Designing a nanobody against ribosomal protein bS20

The target is small ribosomal subunit protein bS20 from a Nitrospirota bacterium: MAQKKLKRSISGLKRIRQSKKHNLVNTAVKSEIKTLVKKLNSAITTGVKEDIHSSLLKATRALSKASSSGVLHKNTSSRKISRISKSAHKVLSS

The starting nanobody, numbered sequentially along its chain, is: QVQLQESGGGLVQPGGSLRLSCTASESTYEIDSWGWYRQISGKERELVARIDLVDKKIDYSDSVKGRFTITRDNTKNTVYLQMNSLKRGDTAVYYCNARRLRGLSYEDIWGQGTQVTVSS

Folding the sequences together gives this model.
Amino acid sequence: MAQKKLKRSISGLKRIRQSKKHNLVNTAVKSEIKTLVKKLNSAITTGVKEDIHSSLLKATRALSKASSSGVLHKNTSSRKISRISKSAHKVLSS
Amino acid sequence: QVQLQESGGGLVQPGGSLRLSCTASESTYEIDSWGWYRQISGKERELVARIDLVDKKIDYSDSVKGRFTITRDNTKNTVYLQMNSLKRGDTAVYYCNARRLRGLSYEDIWGQGTQVTVSS
């Protein structure tokens, strides 16, 4: 009983350290996405099509990777991709 | 609908050179990478070269490194494969590929292929 509790306690501490590491990685991924979306919105405002295209590709890929890795729910990533794509294509199509 | 057209294939002697071209039928703002693949008779289609437009990385298969070069002309929706120091083992049908992200899934767009034959 004591040895089993000690193993659970040690395993629990490992789980806590792993969970904190995952939260730091997830926060970094979400921060990168926020930065990429901001850059895209700025490019849309300035209207330079090549900058919009490059920024859209970067933001879209980051959102897709975040969904695949479980950092973002698929529905969240899909909605965000749809919104940024619509915004970009209004200018790219004009 | 985007269509890809390859050109530049043909017959060449070992040690020779060819330049393949692949032109998209319309603007390709949603394409995030371009690639060249080949199918050697009796084998599965394999990667030759790929250029990623997001991170600007270029990948070559080990069998073509130092001999083949992929380049892209942004203004003409065209990618190229310069093939130097050709060997008999490079004989294959070469296919252009464009990859784009549709929602959360990647879509591959393929050309119909161009034959390269290295023979003396």

All structures and binding effects here are computed rather than measured, and may be mistaken.

What does L53Y+L101F do to the starting nanobody?

Result: Predicted binding is weaker. Originally, the binder's Leu53 in CDR2 grazes target Leu57, while Leu101 in CDR3 rests against target Thr60 and Ser64. With both replaced by aromatic residues, no reliable binding arrangement emerges, and neither substitution can be singled out.

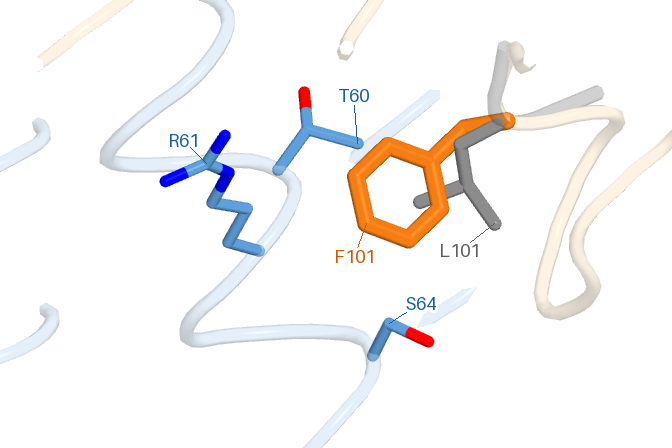
L101F near target Thr60, Arg61 and Ser64, with the old side chain gray, the new one orange and the target's residues blue. Only one of the repeated predictions is pictured each time, with dashes for its possible hydrogen bonds; a bond that most other predictions lack is treated as absent in the text.

How does the starting design respond to D32N+L104G?

Result: The modelled interface deteriorates sharply, leaving the nanobody's position uncertain. Its CDR1 residue Asp32 forms a salt bridge with target Arg61, and Leu104 in CDR3 lies against target Lys74 and Ser78. Asparagine removes the charge and glycine the side chain, so two anchors probably disappear together.

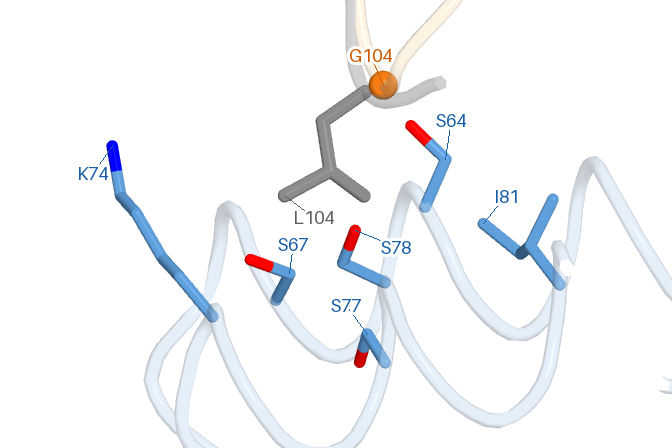
L104G overlaid on the earlier pose, near target Lys74, Ser77 and Ser78.

What about E30Y+L101S?

Result: This is a much poorer predicted binder than the start, with no dependable placement. The binder's Glu30 in CDR1 only brushes target His53 and Leu57. Tyrosine may fit badly there, or a small, polar serine may fail to replace Leu101's packing against target Thr60 and Ser64.

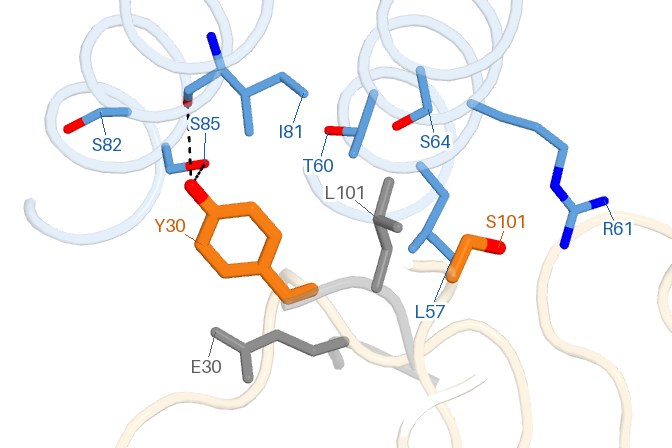
E30Y+L101S among target Leu57, Thr60, Arg61 and Ser64.

What happens with D52N+L104Q?

Result: The pair is expected to reduce affinity greatly, and the starting design remains the current lead. The binder's Asp52 in CDR2 supplies a second salt bridge to target Arg61, which neutral asparagine cannot make. Glutamine puts a polar amide where Leu104 meets target Lys74 and Ser78. Either could explain why no convincing complex forms.

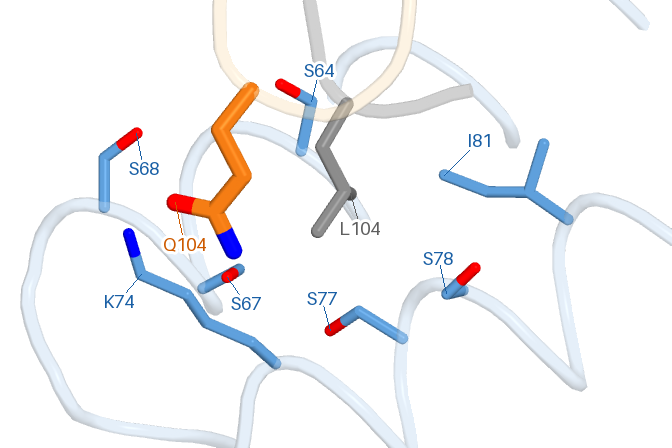
L104Q overlaid on the earlier pose, near target Lys74, Ser78 and Ile81.

How does E30L+L101F compare with the start?

Result: The modelled interface improves, and this becomes the current lead. The binder's Phe101 lies against target Leu57, Thr60 and Arg61, plausibly covering the helix better than leucine. Its Leu30 makes light contact with target Leu56, Leu57 and Ser85, replacing a charge beside hydrophobic residues. Binder Leu104 also gains a backbone hydrogen bond to target Ser64 and packing against Ser77. Since L101F appears in the first trial too, its effect seems to depend on the accompanying substitution.

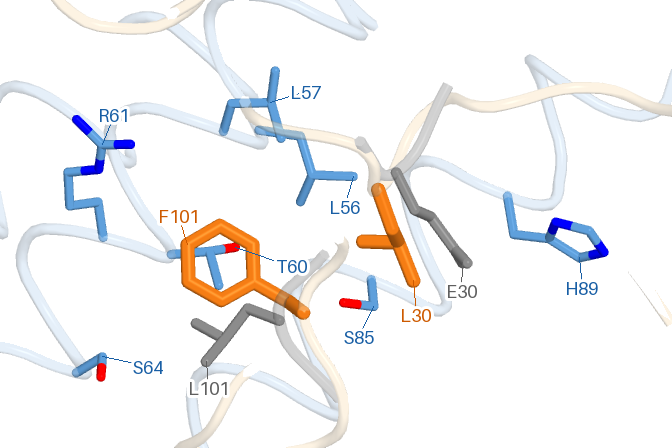
E30L+L101F beside target Leu56, Leu57, Thr60 and Arg61.

What does Y29V+F101Y do to the current lead?

Result: It is predicted to weaken binding severely, and the complex cannot be placed reliably. In the current lead, Tyr29 of CDR1 contacts target His53, Leu56, His89 and Leu92, hydrogen bonding to His89. Valine probably lacks that reach. Tyrosine at binder position 101 adds a hydroxyl that may be awkward near target Leu57, Thr60 and Arg61.

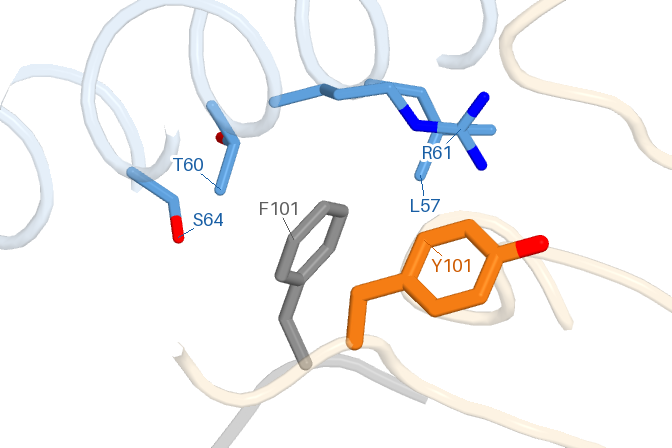
F101Y overlaid on the earlier pose, beside target Leu57, Thr60 and Arg61.

And D55E+R100L?

Result: The variant is a poorer predicted binder. Neither the binder's Asp55 in CDR2 nor its Arg100 in CDR3 has a persistent target contact. Glu55 just reaches target Arg61, and Leu100 finds no partner. Elsewhere, binder Leu30 settles against target Leu57 and Thr60, but Tyr29 loses its packing on target His53 and Leu56 and its hydrogen bond to His89, suggesting an indirect cost.

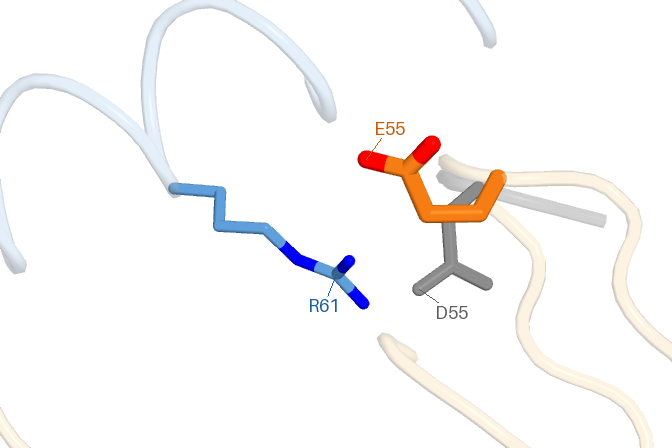
D55E beside target Arg61.

What is the effect of L104I+Y106Q?

Result: Predicted binding is stronger, so both substitutions join the current lead. The binder's Ile104 keeps the backbone hydrogen bond to target Ser64 and the contacts with Lys74, Ser77 and Ser78, while exchanging Ser67 for Ile81. That hydrophobic partner may suit it better. Also in CDR3, Tyr106 skims target Arg61, whereas Gln106 has no lasting contact. Their separate contributions are unknown.

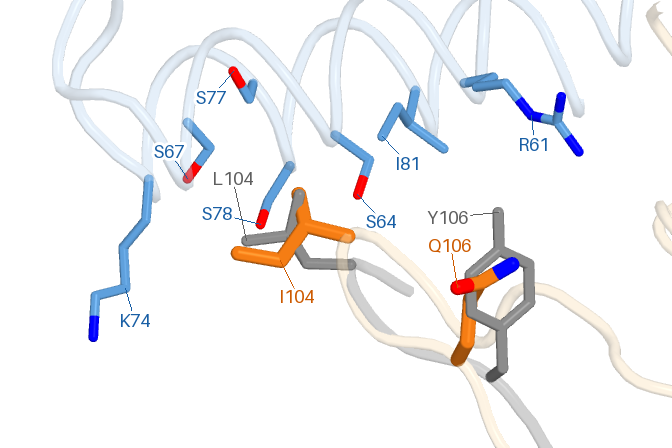
L104I+Y106Q with target Arg61, Ser64, Lys74 and Ile81.

How does L53Y+I104L fare?

Result: The modelled interface deteriorates. The binder's Tyr53 goes well beyond leucine's light touch, hydrogen bonding to target Glu50 and His53 and lying against His53, Ser54 and Leu57. Its Leu104 retains target Ile81, trading Ser78 for packing on Ser64 and Ser67. Binder Tyr29 loses target His53, perhaps through competition with the new tyrosine, but the contacts do not clearly explain the decline.

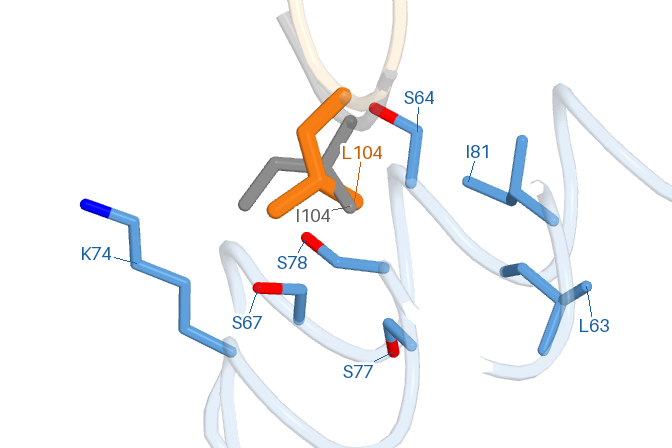
I104L among target Ser64, Ser67, Lys74 and Ile81.

What comes of R100Y+I104L?

Result: Predicted binding is essentially unchanged, and the current lead stays. Like arginine, the binder's Tyr100 makes no sustained contact, and Leu104 has the same partners as isoleucine. Binder Leu30 and Asp32 gain packing on target Leu57, while Tyr29 loses target His53. Leucine therefore seems acceptable at position 104, unless R100Y masks a cost.

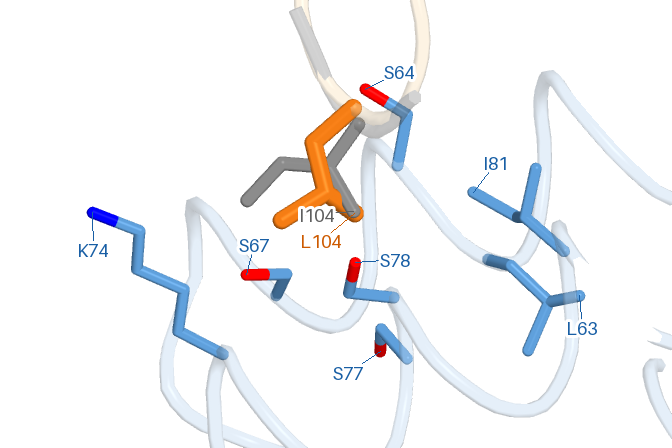
I104L beside target Lys74, Ser77, Ser78 and Ile81.

How does the current lead respond to L53K+G103A?

Result: Expected affinity falls steeply, and no trustworthy arrangement is found. The binder's Leu53 lies near target Leu57, and Gly103 in CDR3 lightly touches target Thr60 and Ile81. Lysine brings positive charge toward an already basic protein, while alanine adds a methyl group with no side-chain hydrogen bonding. Which matters is unresolved.

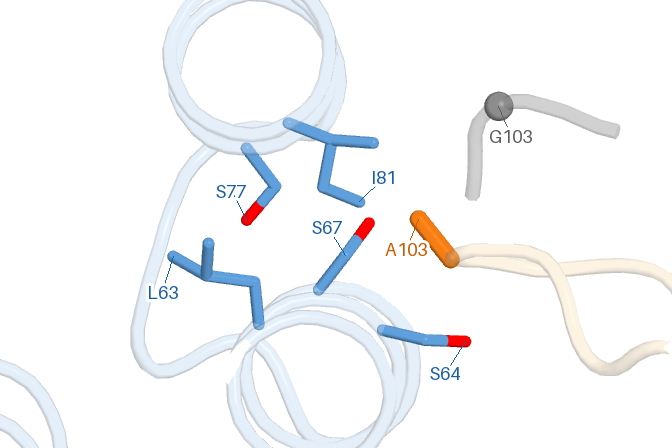
G103A overlaid on the earlier pose, near target Ser64, Ser77 and Ile81.

What about T28V+F101M?

Result: These substitutions are predicted to weaken binding. In CDR1, Val28 loses threonine's faint contact with target His53. The binder's Met101 keeps only target Thr60, where phenylalanine also covers Arg61 and Ser64. A flexible chain probably replaces the broad ring poorly, despite extra packing by binder Leu30 and Asp32.

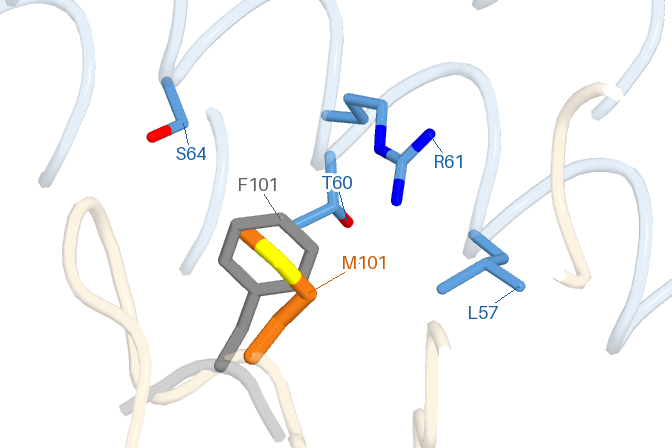
F101M beside target Thr60, Arg61 and Ser64.

What does I31L+I104L do?

Result: Predicted binding is far weaker. The binder's Ile31 in CDR1 grazes target His53 and Leu57, and Leu31 retains only Leu57. Binder Leu104 gains target Ser67 but loses Ser78 and Ile81. Because I104L is tolerated alongside R100Y, suspicion falls on I31L or the combination, perhaps through altered loop shape.

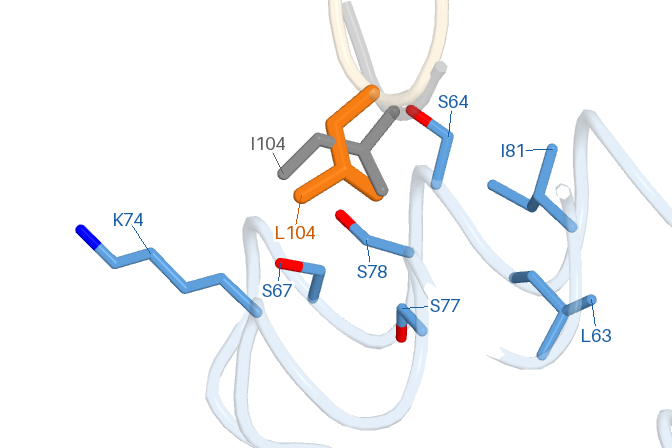
I104L near target Ser67, Lys74, Ser77 and Ile81.

How does I31V+G103N compare?

Result: The pair is expected to enhance affinity and is carried into the current lead. Where glycine makes only glancing contacts, the binder's Asn103 hydrogen bonds to target Ser78, including its backbone, and to Ser82, and rests against Ser78 and Ile81. An amide is a natural partner for these serines. Binder Val31 only brushes target Leu57, but Leu30 gains a backbone hydrogen bond to target His53, and both Leu30 and Asp32 gain packing on Leu57. Either substitution may contribute.

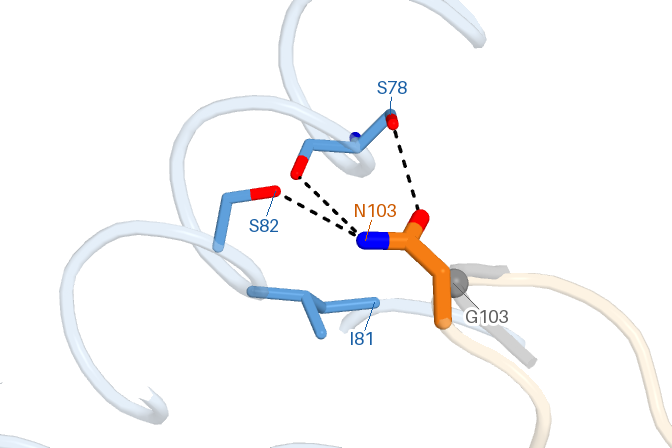
G103N beside target Ser78, Ile81 and Ser82.

What happens with D32I+I104R?

Result: This is a far poorer predicted binder, with no credible docking position. The binder's Asp32 holds target Arg61 through a salt bridge and a backbone hydrogen bond, and isoleucine cannot supply the charge. Arginine replaces Ile104, which sits against target Lys74, Ser77 and Ile81, so repulsion and lost hydrophobic packing are both plausible.

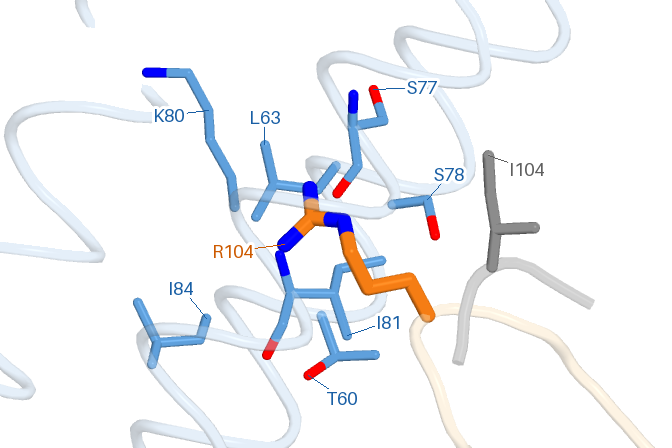
I104R overlaid on the earlier pose, near target Ser77, Lys80 and Ile81.

And L30Y+V54I?

Result: The modelled interface deteriorates greatly. The binder's Tyr30 contacts and hydrogen bonds to target His89, giving up leucine's packing on Leu56 and Leu57 and its backbone hydrogen bond to His53. Binder Tyr29 also loses target Leu56. In CDR2, Ile54 keeps valine's contacts with target Leu57, Lys58 and Arg61, making L30Y the likelier cause.

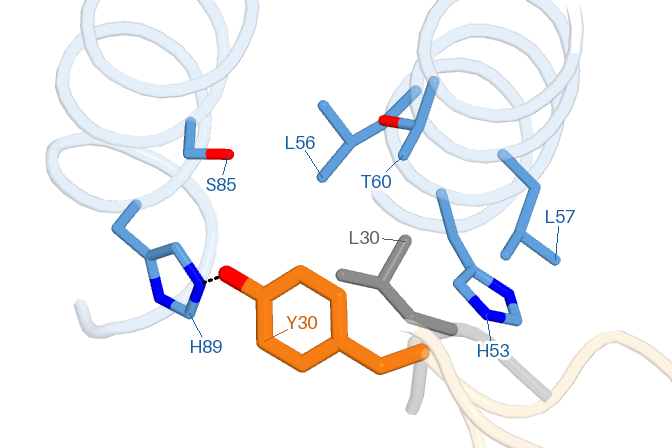
L30Y among target His53, Leu56, Leu57 and His89.

The best design overall carries E30L+I31V+L101F+G103N+L104I+Y106Q and is a far better predicted binder than the start, with a confidently modelled interface: QVQLQESGGGLVQPGGSLRLSCTASESTYLVDSWGWYRQISGKERELVARIDLVDKKIDYSDSVKGRFTITRDNTKNTVYLQMNSLKRGDTAVYYCNARRFRNISQEDIWGQGTQVTVSS

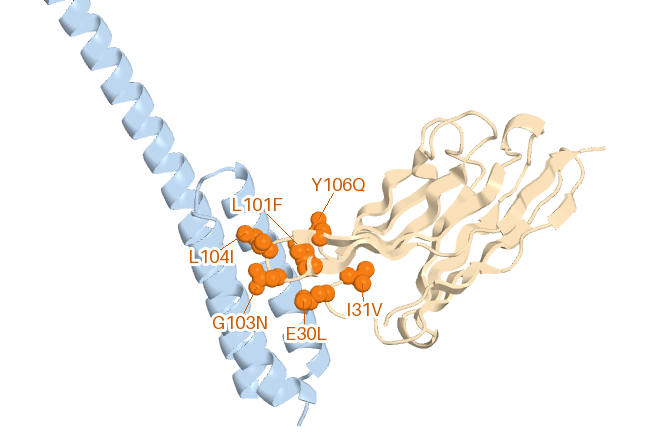
The whole final complex, with the target pale blue, the binder pale orange and side chains that differ from the start as orange spheres.

What do the predictions favor against this target? On its helical surface, they favor acidic binder residues at 32 and 52 to pair with target Arg61, with Val54 alongside. Target His53, Leu56 and Leu57 are served by the binder's aromatic Tyr29 and aliphatic Leu30, with a compact valine at 31. Binder Phe101 provides a broad, nonpolar ring across target Leu57, Thr60, Arg61 and Ser64. Farther along, binder Asn103 offers an amide to target Ser78 and Ser82, while isoleucine, or possibly leucine, at 104 meets target Lys74, Ser77 and Ile81.

Every trial changes two residues, so the cautions are inferences. The predictions disfavor neutralizing binder Asp32 or Asp52, shrinking Tyr29, placing tyrosine at 30 or leucine at 31, and putting tyrosine or lysine at 53. They also argue against serine, methionine or tyrosine at 101, and against glycine, glutamine or arginine at 104.